Mutational analysis of a minibinder against a zinc-ribbon domain protein

The target is a zinc-ribbon domain containing protein from the Terrabacteria group: MSFEDKNLTCRECSQTFVWTAGEQAFYAEKGLVNVPSRCPQCRASRRANGNSSNSSANAPRANRNENRVQHPVTCASCGKETTVPFVPKYDRPVYCSDCFDQQRAGLAR

The starting binder has 88 residues: NLLLRRRRMRRLMYDLEYYLQNFIMSNGGSVREFLRVIDFIFQDYEGYEADIFYDAIENAIDEVAEEDSEYSMDDLFEAVMRILRLFQ

Modelled complex:
């Protein structure tokens, strides 16, 4: 498979950008099968401004403080206090990192 | 420098799995909330690879949601984990 520069259209700004042969080789090296949806500028800008560009529901800028708020939760397994970046819904278990690691280790180590 | 970059990427992949698993178990609800958890994890990660990885994750999520079919948070999680496995 040979790579040649390709023109793609950014879904964010609608401008044409080049998907270079070098970047295509990087995608292939990682096993990524997707075609980039956004130009490099929008990819970087999206990170700097936070993820608030998803649809009409948040036409005003997203509240960056909400993305940084962490909520205290108690581990359902060991009772240790930890935090998560979302509000848990329902009385469902949340696990701390230590217990999460033990669950993974117990599967097939 | 290369060792530092590999360590940062491994931490990113662990954080994604840890927080997303806990989010799904708490029945977190919406694609918007799912994306906000991903944003929280990515806020501290910079660079060319992180930008590409983030875009790949969004594309995978968009594909699941774009089917205009009923999907679950498990479907979104599996889409993210498929991408994550490529960055071991």
């Amino acid at each position: 498979m040979s790579f040649e520069d390709k023109n793609l259209t950014c879904r964010e700004c609608s401008q044409t950008f080049v998907w270079t042969a070098g970047e295509q080789a990087f995608y292939a090296e990682k096993g990524l099968v997707n075609v980039p949806s956004r130009c490099p500028q929008c990819r970087a800008s999206r990170r700097a401004n936070g993820n608030s560009s998803n649809s009409s529901a948040n036409a005003p800028r997203a509240n960056r403080n909400e993305n940084r708020v962490q909520h205290p939760v108690t581990c359902a397994s060991c009772g240790k206090e930890t935090t998560v970046p979302f509000v848990p819904k329902y009385d469902r278990p949340v696990y701390c990192s230590d217990c999460f690691d033990q669950q993974r280790a117990g599967l097939a180590r | 420098n290369l060792l530092l970059r590999r360590r940062r990427m491994r931490r990113l992949m662990y954080d994604l799995e840890y927080y997303l698993q806990n989010f799904i178990m708490s029945n977190g609800g919406s694609v918007r909330e799912f994306l906000r958890v991903i944003d929280f994890i990515f806020q501290d990660y910079e660079g060319y690879e992180a930008d590409i990885f983030y875009d790949a994750i969004e594309n995978a999520i968009d594909e699941v949601a774009e089917e205009d079919s009923e999907y679950s948070m498990d479907d979104l999680f599996e889409a993210v984990m498929r991408i994550l496995r490529l960055f071991q």

The site has two main parts. Binder helix 1, with part of helix 2, lies against the target surface running from Val84 to Arg104. Binder helices 3 and 4 meet a second surface, where target Phe26, Tyr27 and Leu32 adjoin a basic patch of Arg11, Arg38, Arg43, Arg46 and Arg47. All structures and changes in binding described here are computed, not measured. Each mutant is made from the parent sequence, meaning the best binder so far, and is compared with it.

(1) Glu17→Ile + Arg32→Met + Ile52→Glu is predicted to be deleterious. The mutant cannot be placed reliably on the target. In the parent sequence, Glu17 forms a salt bridge with target Arg104, Ile52 rests against target Glu23, Phe26 and Tyr27, and Arg32 has no steady partner. Losing the bridge or putting a carboxylate beside aromatic and acidic groups could each be costly.

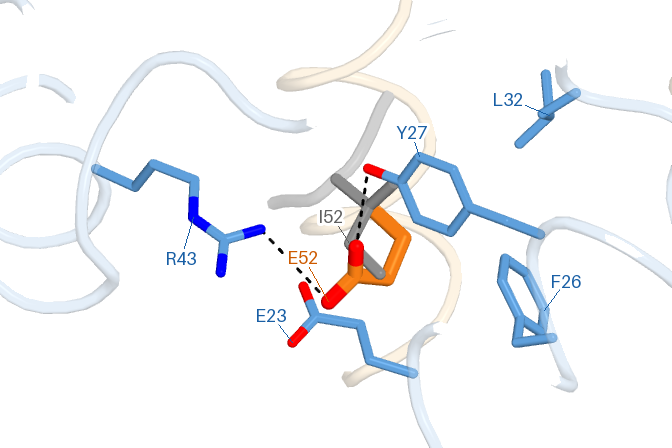
Ile52→Glu is shown with the old side chain in gray, the new one in orange, and target residues including Glu23, Phe26 and Tyr27 in blue. These views use one predicted model apiece and draw its polar contacts as dashes; only those that persist from model to model count as bonds in the text.

(2) Glu17→His + Gly47→Ala + Leu86→Ala is disfavored by the calculation. The binding mode is again uncertain. Binder Gly47 has no lasting contact to lose, but the mutant gives up the acid facing target Arg104 and shortens the helix 4 side chain covering target Gly31 and Leu32. Either loss may matter.

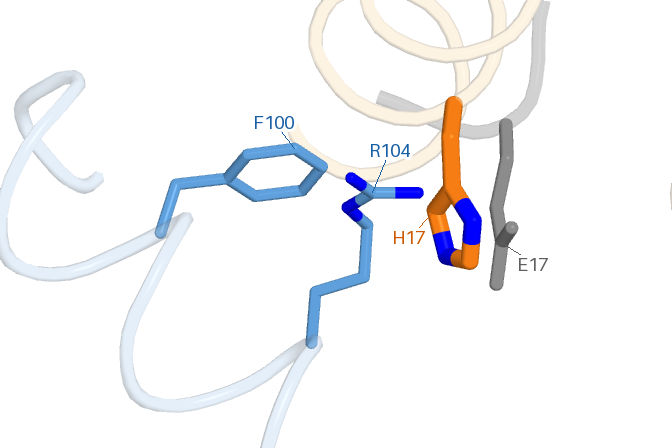
Glu17→His is shown with target Phe100 and Arg104.

(3) Arg32→Met + Leu35→His + Asp62→Glu is predicted to be neutral. On helix 2, Met32 and His35 reach target Ser52 and Asn51, respectively. The longer Glu62 keeps the salt bridge to target Arg11 and adds others to Arg38 and Arg46. Such ion pairs may barely repay the cost of displacing water.

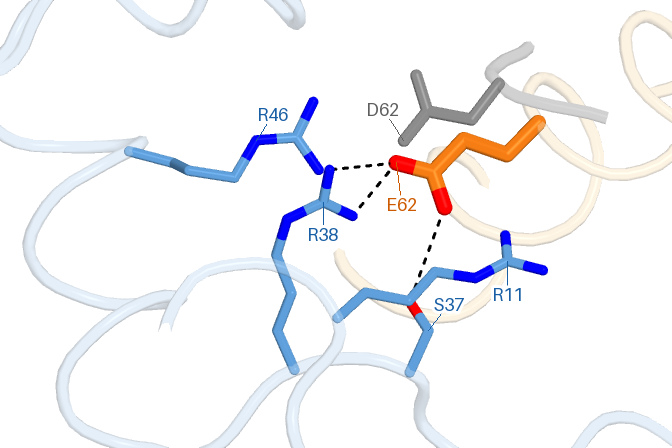
Asp62→Glu is shown with target Arg11, Arg38 and Arg46.

(4) Asp15→Arg + Ser26→Asn is predicted to be beneficial and becomes the parent sequence. Where Ser26 of helix 1 simply rests on target Pro88, Asn26 fits among target Phe86, Pro88, Lys89 and Val94 and hydrogen-bonds to the backbone of Lys89 and Arg92. An amide suits such exposed loop backbone. Neither residue at binder position 15 holds a contact, so Asn26 is the likelier cause, although it is not tested alone.

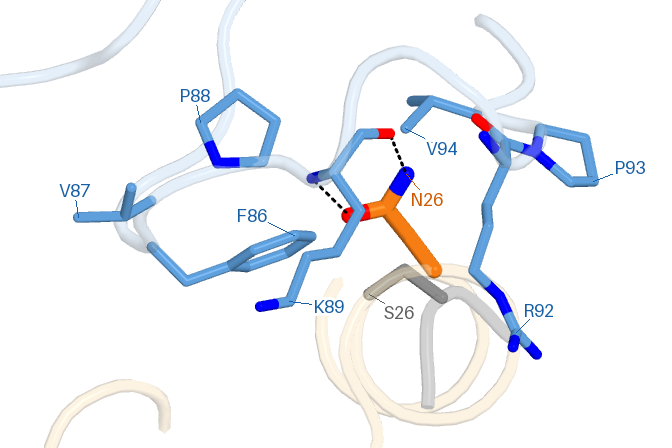
Ser26→Asn is shown with target Phe86, Pro88, Lys89, Arg92 and Val94.

(5) Tyr14→Leu + Phe23→Gln + Arg32→Trp is disfavored by the calculation. Binder Tyr14 lies against target Phe100 and hydrogen-bonds to Asp101, whereas leucine only grazes the phenylalanine. Gln23 still meets target Phe86, but offers it a polar group. These changes, with lost backbone bonds from binder Asn22 and Asn26, appear to outweigh the new contacts of Trp32 with target Asn58 and Asn63.

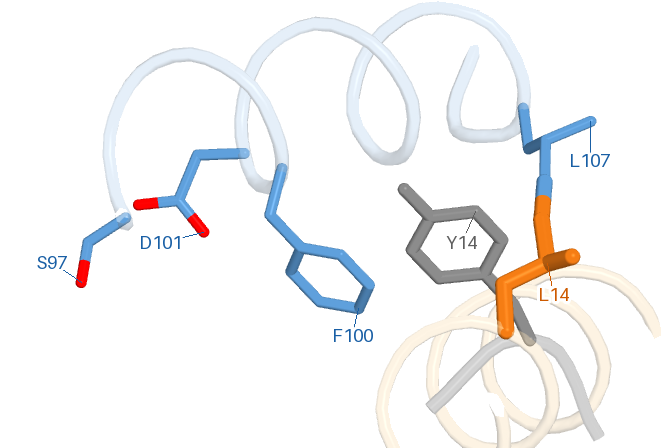
Tyr14→Leu is shown with target Ser97, Phe100 and Asp101.

(6) For Asn27→Gly + Arg32→Glu + Asp51→Ser, the predicted effect is neutral. Position 27 releases target Phe86 and the Val87 backbone, position 51 loses its salt bridge to target Arg47, and Glu32 finds no partner. A new bond from the binder Gly28 backbone to target Lys89 may partly compensate.

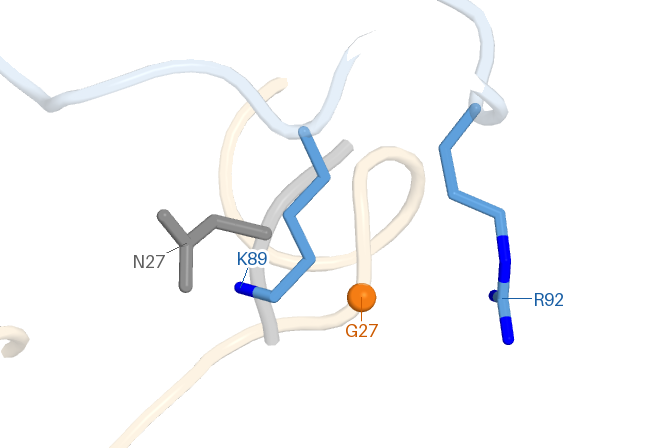
Asn27→Gly is shown with target Lys89 and Arg92, the old binder being superposed on the new pose.

(7) Phe23→Leu + Asn26→Gln + Val37→Thr + Tyr45→His is predicted to be deleterious. Gln26 still bonds to the loop backbone but no longer packs against target Lys89 or Val94. Thr37 only brushes target Pro85 and Phe86, and binder Asn27 loses its hold. Leu23 retains target Phe86, and His45 keeps a backbone bond to target Arg47. A looser fit around the target's Phe86 loop is a plausible explanation.

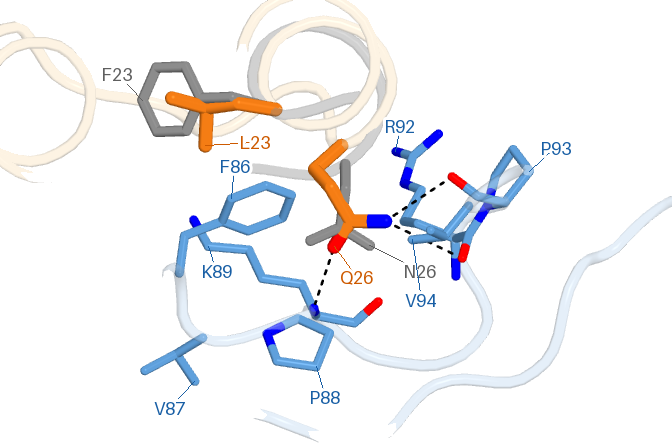
Asn26→Gln and Phe23→Leu are shown with target Phe86, Pro88, Lys89, Arg92 and Pro93.

(8) Asp51→Ser + Tyr54→Phe + Glu58→Arg is neither favored nor disfavored by the calculation. These helix 3 mutations remove salt bridges to target Arg38, Arg46 and Arg47, while Phe54 stays against target Arg46. Binder Arg58 lies along target Arg38 despite their like charges, suggesting that the lost ion pairs contribute little overall.

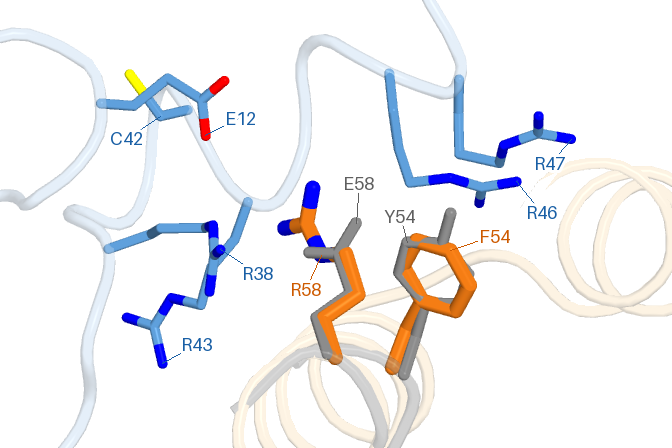
Glu58→Arg and Tyr54→Phe are shown with target Arg38, Arg43, Arg46 and Arg47.

(9) Glu46→Leu + Tyr48→Thr + Glu58→Lys + Asn59→Gln is predicted to be neutral. Thr48 loses contact with target Phe26, and Lys58 trades its salt bridges for a like-charge contact with target Arg38. In exchange, Leu46 settles on target Arg47, and Gln59 hydrogen-bonds to target Asn34 and the backbone of Val35 and Ser37. Gains and losses may cancel.

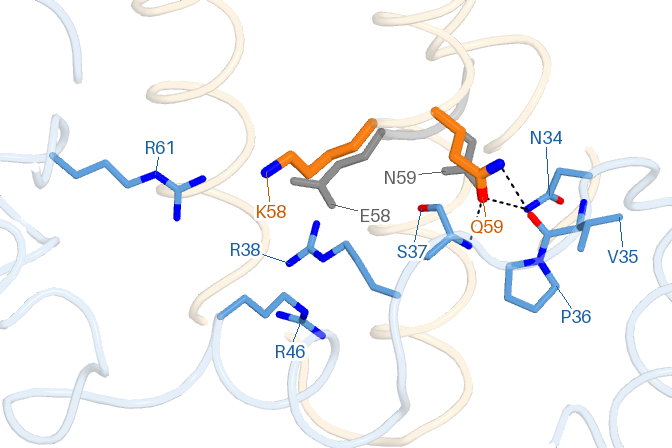
Asn59→Gln and Glu58→Lys are shown with target Asn34, Val35, Ser37 and Arg38.

(10) With Tyr18→Phe + Phe23→Tyr + Asp51→Ser + Asp62→Glu, the predicted effect is deleterious. Phe18 keeps its ring against target Cys96, Ser97 and Phe100, but without a hydroxyl it loses the bonds to the backbone of target Tyr95 and Ser97. Tyr23 stays on target Phe86, while binder Asn27 slips off it. The other two mutations have appeared in neutral mutants, which points tentatively to positions 18 and 23.

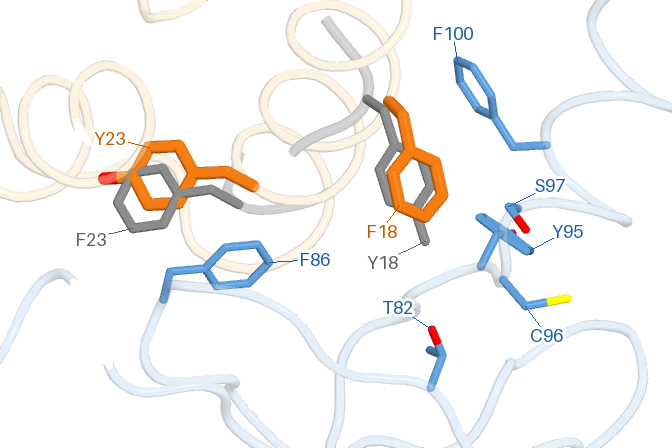
Tyr18→Phe and Phe23→Tyr are shown with target Phe86, Tyr95, Ser97 and Phe100.

(11) Gln21→Phe + Tyr48→Phe + Glu58→Leu is favored by the calculation, and all three are carried forward. Phe21 spans target Tyr95 and Phe100, where glutamine reaches only the latter. Phe48 keeps target Phe26 and adds Glu23, and Leu58 replaces salt bridges to target Arg38 and Arg46 with packing. Broader nonpolar contact, possibly including the arginines' aliphatic stems, may explain the gain, but no single mutation can be credited.

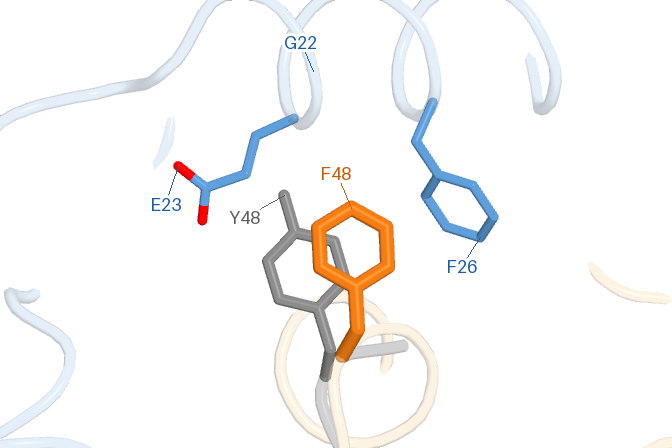
Tyr48→Phe is shown with target Gly22, Glu23 and Phe26.

(12) Tyr18→Phe + Gln43→Arg is predicted to be neutral. Position 18 again loses its bond to the target Tyr95 backbone while keeping its ring contacts. Position 43, on helix 2, shifts from target Arg68 to Asn67. Either the hydroxyl is worth little here or the arginine offsets its loss.

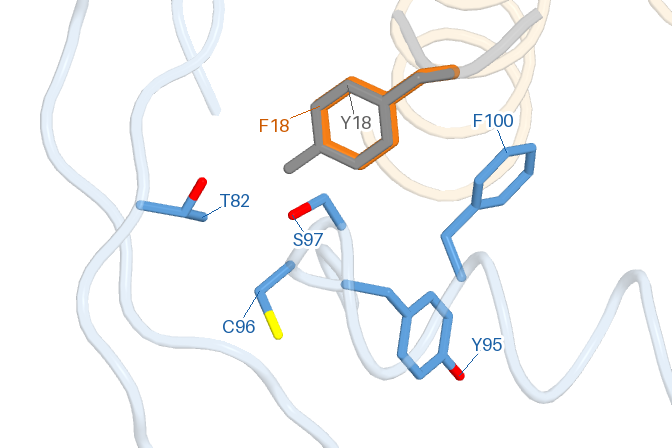
Tyr18→Phe is shown with target Tyr95, Cys96, Ser97 and Phe100.

(13) Gln43→Arg + Asp51→Ser + Ala56→Gln is predicted to be beneficial and replaces the parent sequence. Arg43 leaves target Arg68 to bond with the Asn67 backbone. Gln56 keeps alanine's contact with target Leu32 and also reaches the Asn34 backbone. Ser51 exchanges salt bridges to target Arg43 and Arg47 for a hydrogen bond to the former. The new backbone bonds, including one from binder Asp55 to target Ser37, may together account for the result.

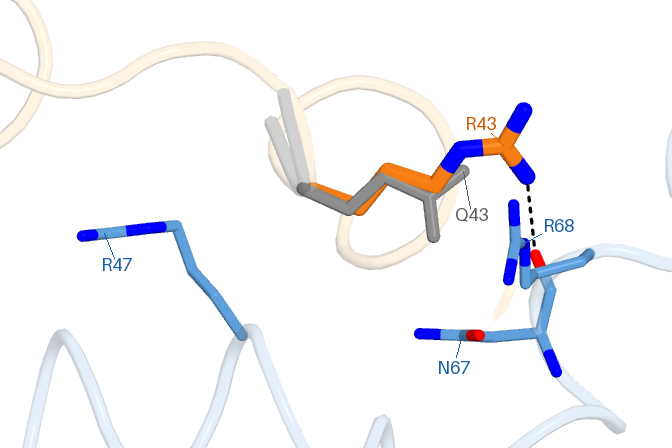
Gln43→Arg is shown with target Arg47, Asn67 and Arg68.

(14) Met25→Glu + Leu35→Tyr + Phe40→Ile + Glu46→Asp is favored by the calculation and becomes the parent sequence. Glu25 bonds through its backbone to target Arg92, which methionine only skims. Ile40 keeps target Pro85 but leaves Arg68 and Gln70, and binder positions 35 and 46 remain peripheral. Elsewhere, binder Tyr19, Asp39 and Asp55 gain packing against target Val84, Arg46 and Pro36, respectively. The mutated side chains' own contacts do not explain the improvement.

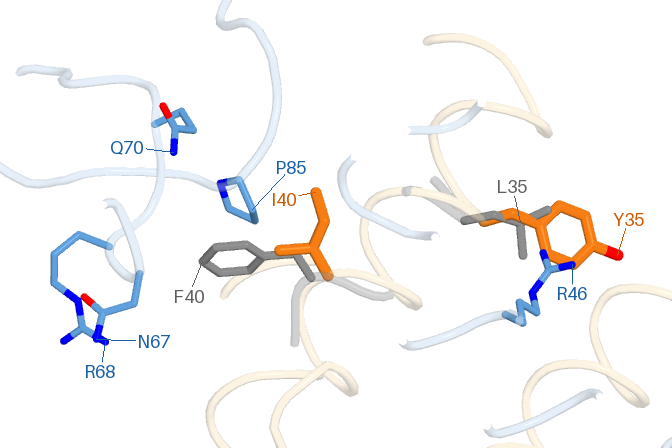
Phe40→Ile and Leu35→Tyr are shown with target Arg46, Arg68, Gln70 and Pro85.

(15) Tyr18→Phe + Tyr35→Arg + Ser51→Asp is predicted to be deleterious. Asp51 regains salt bridges to target Arg43 and Arg47, but Phe18 forfeits both bonds to the target backbone, Arg35 holds no contact, and binder Tyr54 loses its bond to target Arg46. Phe18 thus appears in two disfavored mutants and a neutral one, consistent with a useful hydroxyl whose loss can be masked.

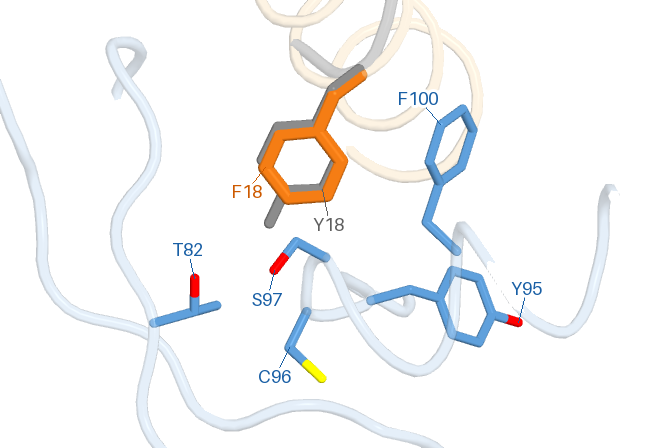
Tyr18→Phe is shown with target Thr82, Tyr95, Ser97 and Phe100.

(16) Tyr19→Lys + Asn27→Thr + Ser51→Asn is strongly disfavored by the calculation. Lys19 abandons the nonpolar target residues Val84 and Pro85, and Thr27 loses target Phe86 and the Val87 backbone. Unmutated binder Tyr14 also comes away from target Phe100 and Asp101. Since Asn51 still bonds to target Arg43 and Arg47, a broad loosening of helix 1 is the likelier cause.

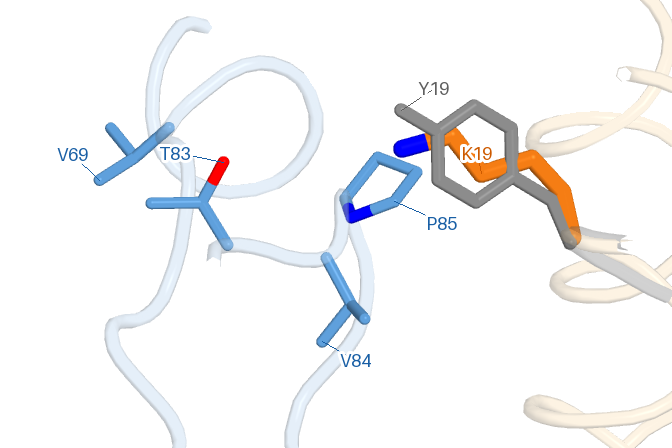
Tyr19→Lys is shown with target Thr83, Val84 and Pro85.

The best design is mutant 14, which also carries the mutations of mutants 4, 11 and 13 and is predicted to bind far better than the starting binder: NLLLRRRRMRRLMYRLEYYLFNFIENNGGSVREFYRVIDIIFRDYDGFEASIFYDQILNAIDEVAEEDSEYSMDDLFEAVMRILRLFQ

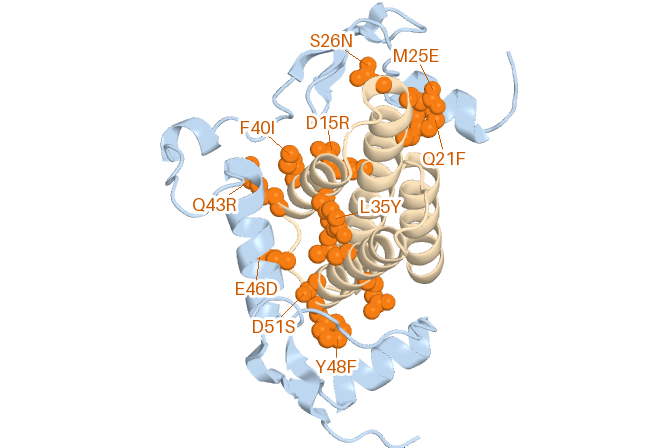
The final complex is shown with the target in pale blue, the binder in pale orange, and side chains that differ from the start as orange spheres.

The predictions favor a binder that holds this target through aromatic packing and hydrogen bonds to its backbone, although individual roles are inferred from combined mutations. On helix 1, they favor Tyr14, Tyr18 and Phe21 around target Phe100, Glu17 opposite target Arg104, Tyr19 on target Val84 and Pro85, and Phe23 on target Phe86. Short amides at binder positions 22, 26 and 27 suit the backbone between target Val87 and Tyr95.

On the second surface, the calculation favors nonpolar side chains at binder positions 48, 52, 86 and 87 over target Phe26 and Leu32, with binder Gln56 reaching the neighboring backbone. The basic patch does not appear to need an acid at every position: binder Asp39, Asp55, Asp62 and Glu66 supply salt bridges, while uncharged Ser51 and Leu58 fit well. The changes to avoid are those seen in disfavored mutants, chiefly stripping rings or hydroxyls from helix 1, removing its acid at position 17, lengthening Asn26, and placing charge at binder positions 19 or 52.